Nanobody variants against a YlbF family regulator

The helical site on this YlbF family regulator from Thermoanaerobacteraceae poses a mixed chemical problem. Glutamines and charged residues need water or polar partners, while a tryptophan and other hydrophobic residues favor burial. A binder, here a nanobody, must accommodate both. Every structure below is a computed model, and every binding outcome is a prediction, not a measurement.

Target sequence: MSLVLAKALELGAALSKCEELREVREAERAMLEDPAARALIEEFQNCRQELEWARLQGMEPTAEQEEAFRSVRERMNANPHIIRFLEVQERFEKVLQQVNQIISHALYGGCGGGCAGCSGCEE

Starting nanobody: QLQLVESGGGLVQAGGSMRLSCAASGSLSNYIVGWHRQAPGKQRELVAAIRKDRLKYDDSVKGRFTISRDNTKNTVYLQMNSLKVEDTAVYYCARLDAGSFPSFSYWGQGTQVTVSS

Predicted structure:
């Protein structure tokens, strides 16, 4: 196993144990145990599927389809379990984004930054 | 975790027929399910899709391919008739979970279809 792959396994282990991922799993379970949240998720999924089907046909969604989608999103935003899940998911996604930024900086940090952060590059 | 398993591929003579199956470990009935294919050196492309009783086909397969489903078996089929050499590809089944939690599509591992002249 290369050094790179060994470190990737260590990163995976750390991510699997981080508080942010644990919170996502706990919030997902709470959301799926709430019948109201489950019903809203199912309705949202059906609305999305109808919008996507229209687009596959080269058609614009109807005003009724757009309103149904807007309405379900508003009601999801009022469900505390759904909101909690979205909040913790966003925090975990930020952890992943920070990991990606660290990797990107290591690969391109010497001359890659195009903005004020790479003052040492020739030209 | 939804799993999709394609089967039914193989070698067939041009002009022949073949039926692909996509068995799912969970429900497909309320989702868009599509058959896609990827020929060597090309990008994956949608061949046929089904949602409830509504169907869509790529123009290259209209009149030759038929998508159908059996909700009691959680299975979607692709009947391929009048096969041509250009239909040679790996065929993938996918369930589109647009806007769902989690927000991604599920894909099978693919089944090879080879049409010889």
């Amino acid at each position: 196993m290369s050094l790179v792959l060994a470190k990737a396994l260590e990163l995976g282990a750390a991510l699997s144990k981080c508080e942010e991922l644990r919170e996502v799993r706990e919030a997902e379970r709470a959301m799926l145990e709430d019948p109201a949240a489950r019903a809203l998720i199912e309705e949202f999924q059906n609305c999305r599927q109808e919008l996507e089907w229209a687009r596959l046909q080269g058609m614009e969604p109807t005003a009724e389809q757009e309103e149904a989608f807007r309405s379900v999103r508003e009601r999801m935003n009022a469900n505390p379990h759904i909101i909690r899940f979205l909040e913790v998911q966003e925090r975990f996604e930020k952890v992943l984004q920070q990991v990606n930024q660290i990797i990107s900086h290591a690969l391109y940090g010497g001359c890659g930054g195009g903005c004020a952060g790479c003052s040492g590059c020739e030209e | 975790q939804l799993q999709l398993v394609e089967s039914g591929g193989g070698l067939v003579q041009a002009g022949g027929s073949m039926r692909l199956s996509c068995a799912a470990s969970g429900s497909l009935s309320n989702y868009i399910v599509g058959w896609h294919r990827q020929a060597p050196g090309k990008q994956r492309e949608l061949v046929a899709a089904i949602r409830k009783d509504r169907l869509k086909y790529d123009d290259s397969v209209k009149g030759r391919f038929t998508i159908s489903r059996d909700n009691t078996k959680n299975t979607v089929y692709l009947q391929m008739n009048s096969l041509k050499v250009e239909d040679t590809a790996v065929y993938y089944c996918a369930r589109l979970d647009a806007g769902s939690f989690p927000s991604f599509s599920y894909w099978g591992q693919g089944t090879q279809v080879t049409v010889s002249s």

Numbering is sequential along each chain, with no antibody scheme. Residues belong to the nanobody unless marked as the target's, and CDR1 to CDR3 are its binding loops. Each step mutates the working design, the best so far, and is compared with it. Only improvements carry forward.

Step 1. Q: What is the predicted binding consequence of R to N at position 54 (CDR2) with D to N at position 97 (CDR3)? A: Decline. R54 forms a salt bridge with target E50 and rests against target W53, whereas D97 is peripheral. Losing the charge pair is a plausible cause, but the variant cannot be placed reliably.

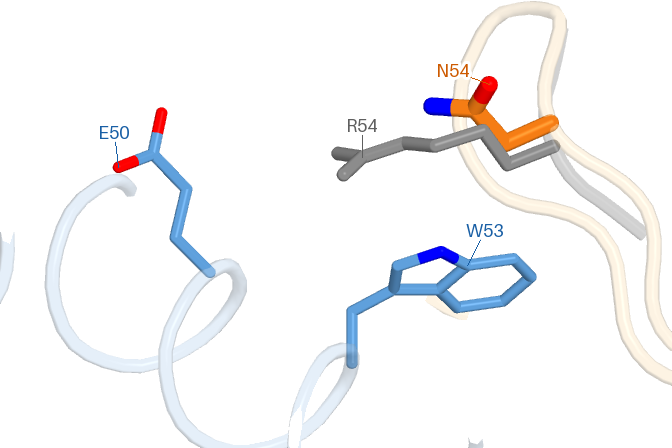
R to N at position 54, with the old side chain gray, the new one orange and target E50 and W53 blue. Throughout, dashed lines are the polar contacts of just the one model drawn; the text follows the consensus of the predictions, so the two can differ.

Step 2. Q: Would K to Y at position 56 (CDR2) improve predicted binding? A: No, it is a setback. K56 lies along target W53, L56 and Q57 and hydrogen-bonds to the backbone of target L56. Tyrosine's contacts are uncertain, but its rigid ring may be unable to copy this arrangement.

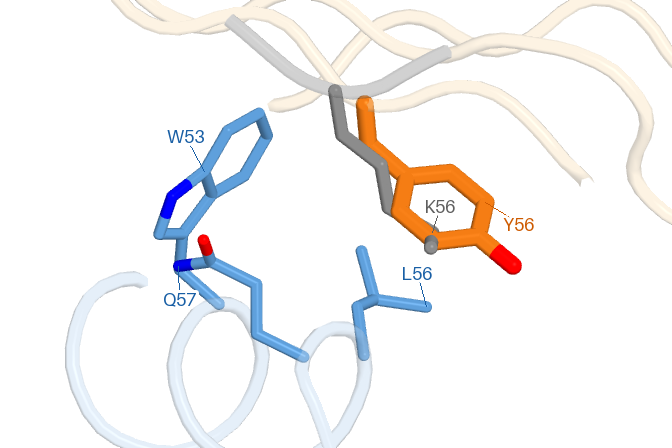
K to Y at position 56, with target W53, L56 and Q57.

Step 3. Q: Is predicted binding gained or reduced with K to N at position 52 and K to Y at position 56, both in CDR2? A: Reduced. K52 only grazes target N46 and E50, and no dependable complex emerges. Y56 is unfavorable alone, so it could account for the result.

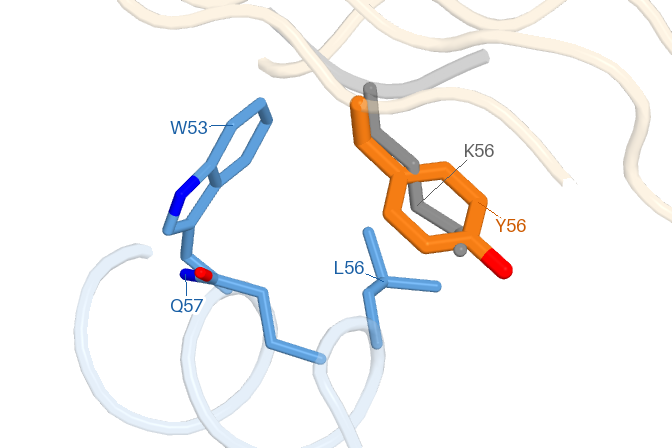
K to Y at position 56 in the double mutant, with target W53, L56 and Q57.

Step 4. Q: Would skipping R to E at position 51 (CDR2) with D to Y at position 97 mean missing a better binder? A: No, predicted binding declines. R51 hydrogen-bonds to target N46 and pairs with target E50. Glutamate might repel that acid, though the new geometry is unresolved and Y97 may contribute.

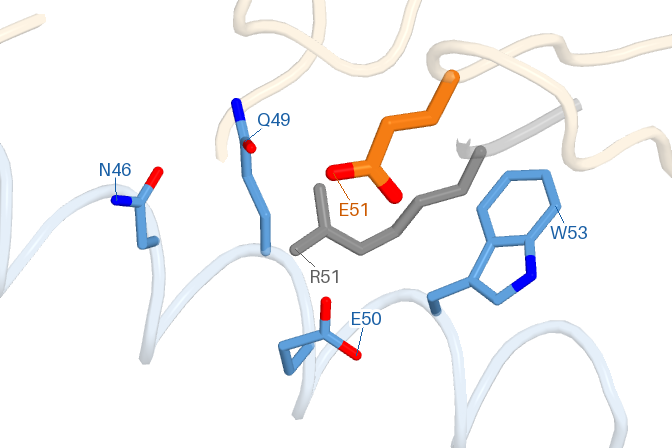
R to E at position 51, with target N46, Q49, E50 and W53.

Step 5. Q: How does predicted affinity change with Y to T at position 31 (CDR1) and R to L at position 51? A: It holds steady. T31 loses tyrosine's hydrogen bond to target Q45, and L51 keeps only the packing against target W53. Target Q49 trades hydrogen bonds with the I32 and L96 backbones for ones with D97 and the N30 backbone. This rearrangement may offset the losses.

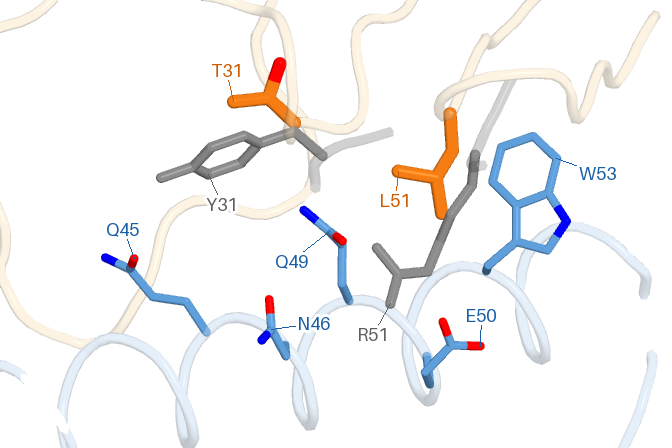
R to L at position 51 and Y to T at position 31, with target Q45, Q49, E50 and W53.

Step 6. Q: Imagine changing only D to I at position 97 and A to Y at position 98, in CDR3. How would affinity compare? A: It is predicted to be lower. Little A98 sits against target E52, where tyrosine may be too bulky. Without a trustworthy complex, neither mutation can be singled out.

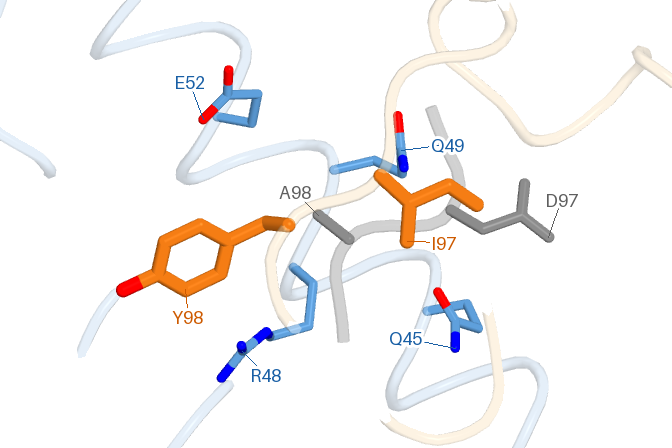
A to Y at position 98 and D to I at position 97, with target Q45, R48, Q49 and E52.

Step 7. Q: What verdict describes the predicted effect of R to V at position 54 and L to T at position 55, in CDR2? A: Decline. L55 makes little contact, but valine cannot replace R54's salt bridge to target E50. The new placement is uncertain, yet the echo of step 1 suggests that this charge matters.

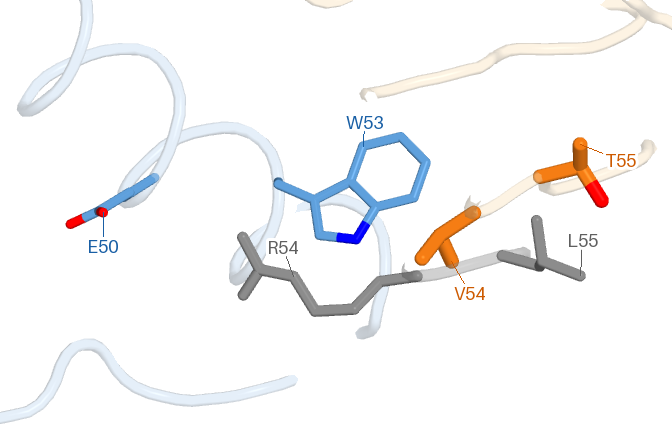
R to V at position 54 and L to T at position 55, with target E50 and W53.

Step 8. Q: Would R to F at position 51 with F to L at position 101 (CDR3) improve on the working design? A: Yes, a predicted improvement. F51 packs against target Q49, E50 and W53, while K52 takes over the hydrogen bond to target N46. L101 gives up phenylalanine's contacts with target M76, F85 and L86. Aromatic packing beside the tryptophan may drive the gain, but the mutations are not separated. Both carry forward.

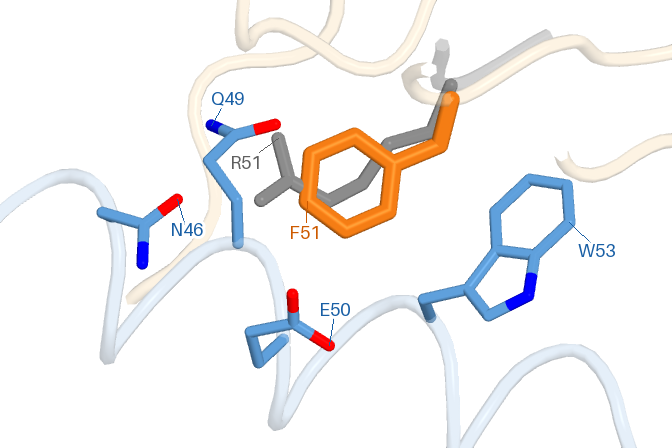
R to F at position 51, with target N46, Q49, E50 and W53.

Step 9. Q: Is modelled binding gained or reduced with G to L at position 99 (CDR3)? A: Neither. Glycine skims target R48, whereas leucine reaches target F44. Meanwhile K56 stops packing against target L56, perhaps cancelling the benefit.

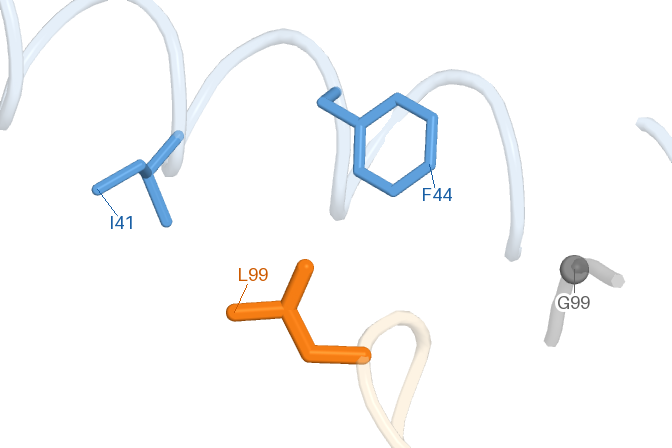
G to L at position 99, with target I41 and F44 and the old binder overlaid on the new pose.

Step 10. Q: Would dropping I to F at position 50 (CDR2) with G to Y at position 99 forfeit a better binder? A: No, predicted binding is about the same. Either residue at 50 merely brushes target W53. Y99 meets target I41 and A98 meets target Q45, but K56 loses its packing against target Q57.

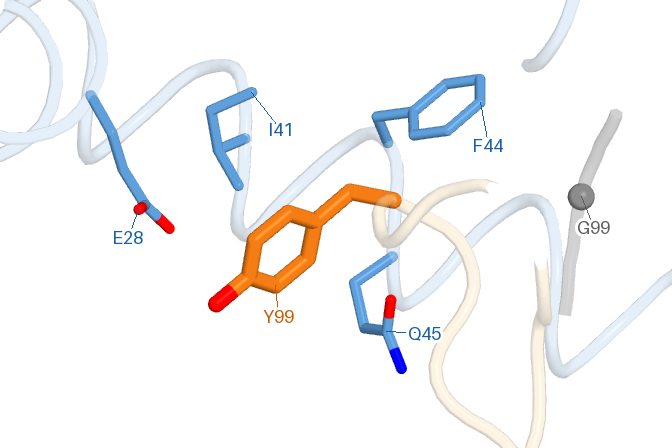
G to Y at position 99, with target I41, F44 and Q45 and the old binder overlaid on the new pose.

Step 11. Q: What happens to predicted affinity with F to V at position 51 and G to E at position 99? A: It falls sharply. No reliable complex results. Valine may be too short to cover target W53 as arginine, leucine and phenylalanine do, and glutamate may bring an unwelcome charge near hydrophobic residues.

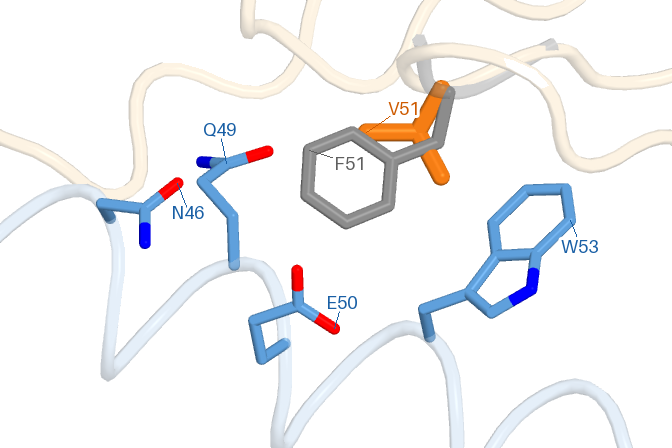
F to V at position 51, overlaid on the earlier pose, with target N46, Q49, E50 and W53.

Step 12. Q: Suppose the only difference is L to H at position 55. How would affinity compare? A: It is expected to be comparable. Both side chains scarcely reach target W53, consistent with a peripheral position.

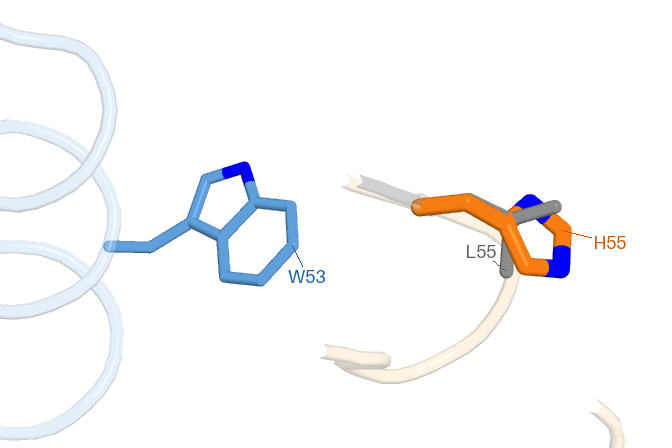
L to H at position 55, with target W53 and the old binder overlaid on the new pose.

Step 13. Q: What is predicted for binding with I to F at position 32 (CDR1) and L to K at position 101? A: Decline. I32 nestles among target Q49, E52, W53 and L56, while L101 has no consistent contact. Crowding at 32 seems the likelier cause, although the variant's contacts are unknown.

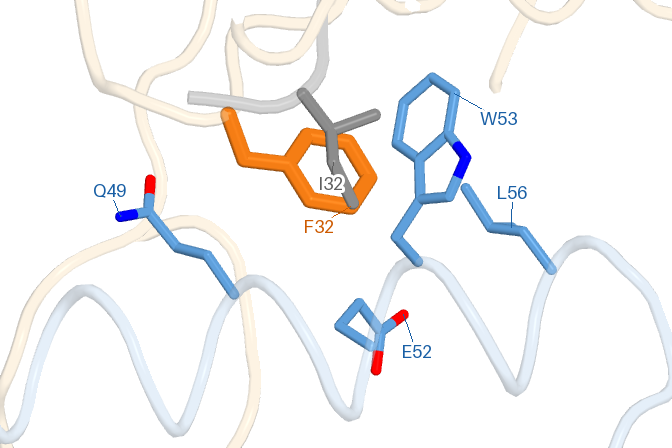
I to F at position 32, with target Q49, E52, W53 and L56.

Step 14. Q: Would adopting L to F at position 96 (CDR3) improve predicted binding? A: Yes. F96 keeps the backbone hydrogen bond to target Q49 and the contact with target E52, and adds packing against that glutamine. The broader ring probably covers the helix better. A98's backbone hydrogen bond also moves from target R48 to target Q45. F96 carries forward.

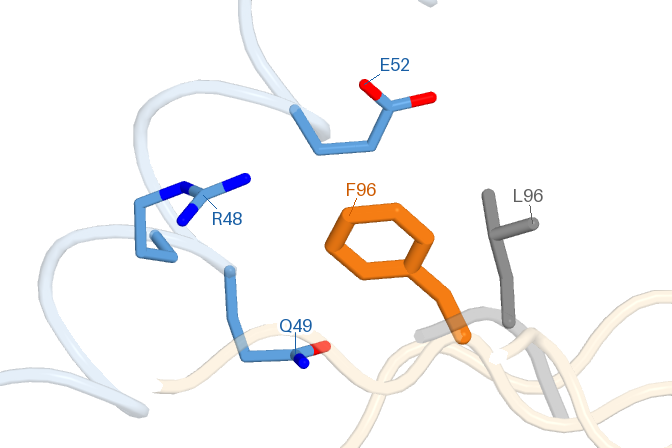
L to F at position 96, with target R48, Q49 and E52.

Step 15. Q: Is predicted binding gained or reduced with S to I at position 100 (CDR3)? A: Gained. Serine hardly reaches target F44, but isoleucine settles against target M31, I41, F44, M76 and F85. Burying this hydrophobic patch likely explains the gain. The G99 and L101 backbones also bond to target R48, while Y31 loses packing against target Q49 and A98 its bond to target Q45. I100 carries forward.

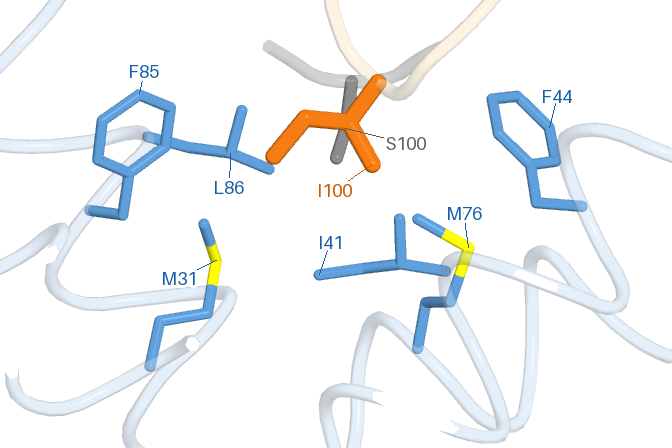
S to I at position 100, with target M31, I41, F44, M76, F85 and L86.

Step 16. Q: Would omitting Y to F at position 31 with P to A at position 102 (CDR3) mean missing a better binder? A: Yes, predicted binding improves. F31 loses the hydrogen bond to target Q45 but lies against both target Q45 and Q49. A102 has no lasting contact, though removing proline may let the loop adjust. S103 replaces G99 and L101 in bonding to target R48, A98 regains its bond to target Q45, and K52 loses its bond to target N46. Either mutation could be responsible, and both carry forward.

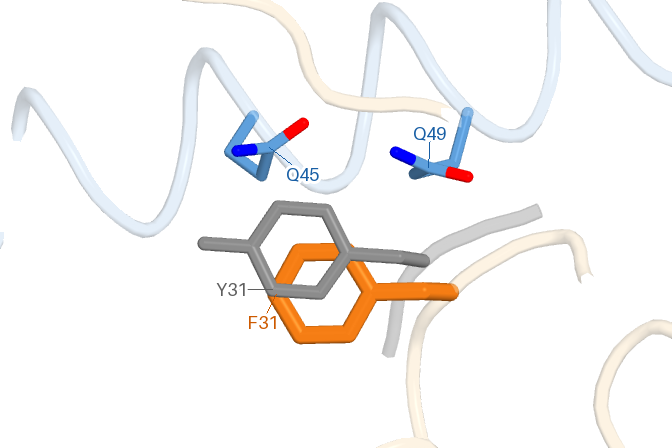
Y to F at position 31, with target Q45 and Q49.

Step 17. Q: How does predicted affinity respond to F to S at position 31 and I to R at position 32? A: It falls steeply, leaving no credible complex. Serine removes the ring lying against target Q45 and Q49, and arginine puts a long, charged chain in I32's snug site. Threonine's tolerance at 31 in step 5 makes R32 the stronger suspect.

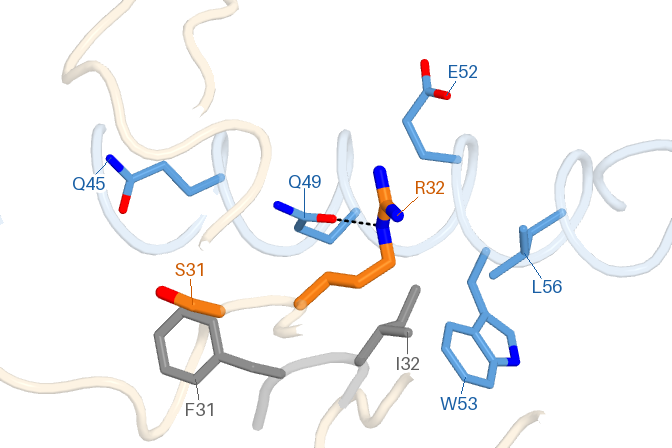
I to R at position 32 and F to S at position 31, with target Q45, Q49, E52, W53 and L56.

Step 18. Q: Picture a variant with only R to K at position 54 and G to N at position 99. How would affinity compare? A: It is predicted to be roughly unchanged. Lysine preserves the salt bridge to target E50 and the packing against target W53. N99, like glycine, only grazes target F44.

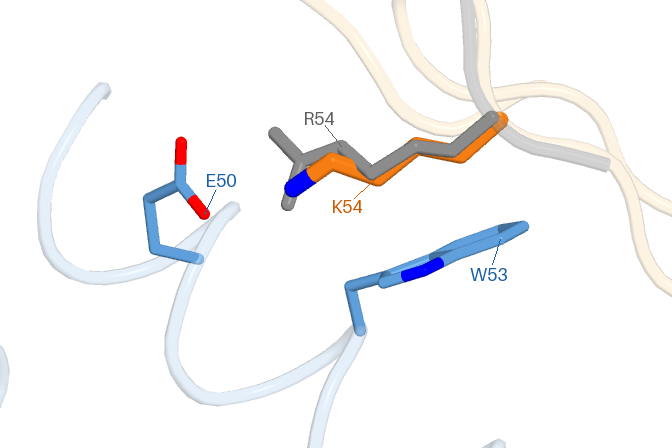
R to K at position 54, with target E50 and W53.

The best design overall comes from step 16. It carries F31, F51, F96, I100, L101 and A102, has a confidently modelled interface, and is predicted to bind far better than the start.

Final nanobody: QLQLVESGGGLVQAGGSMRLSCAASGSLSNFIVGWHRQAPGKQRELVAAIFKDRLKYDDSVKGRFTISRDNTKNTVYLQMNSLKVEDTAVYYCARFDAGILASFSYWGQGTQVTVSS

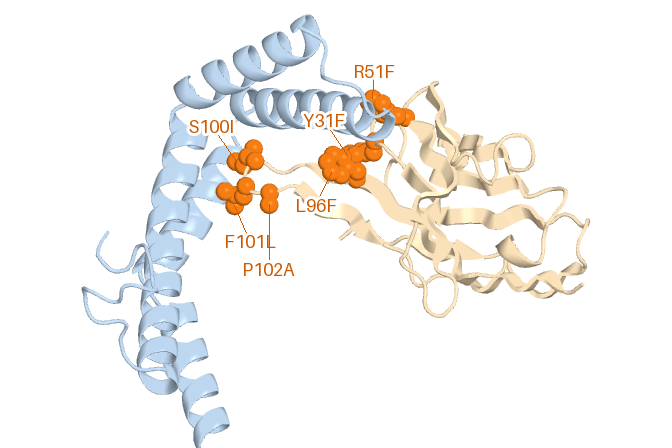
The final complex, with the target pale blue, the binder pale orange and side chains that differ from the start as orange spheres.

The predictions favor hydrophobic cover for the target helix from Q45 to L56: isoleucine at 32, phenylalanine at 96 and, on evidence from paired mutations, phenylalanines at 31 and 51. They also favor isoleucine at 100 against target M31, F44, M76 and F85, with L101 alongside on target F85 and Q89.

Around this packing, the models favor a positive charge at 54 for target E50 and lysine at 56. The final design adds K52's salt bridge to target E50, backbone hydrogen bonds to target Q45 and Q49, and S103's bond to target R48. The mutations tried at 50, 55 and 99 bring no predicted gain. The predictions argue against tyrosine at 56 and, less directly, against bulky or charged residues at 32, glutamate or valine at 51, neutral residues at 54, and tyrosine at 98.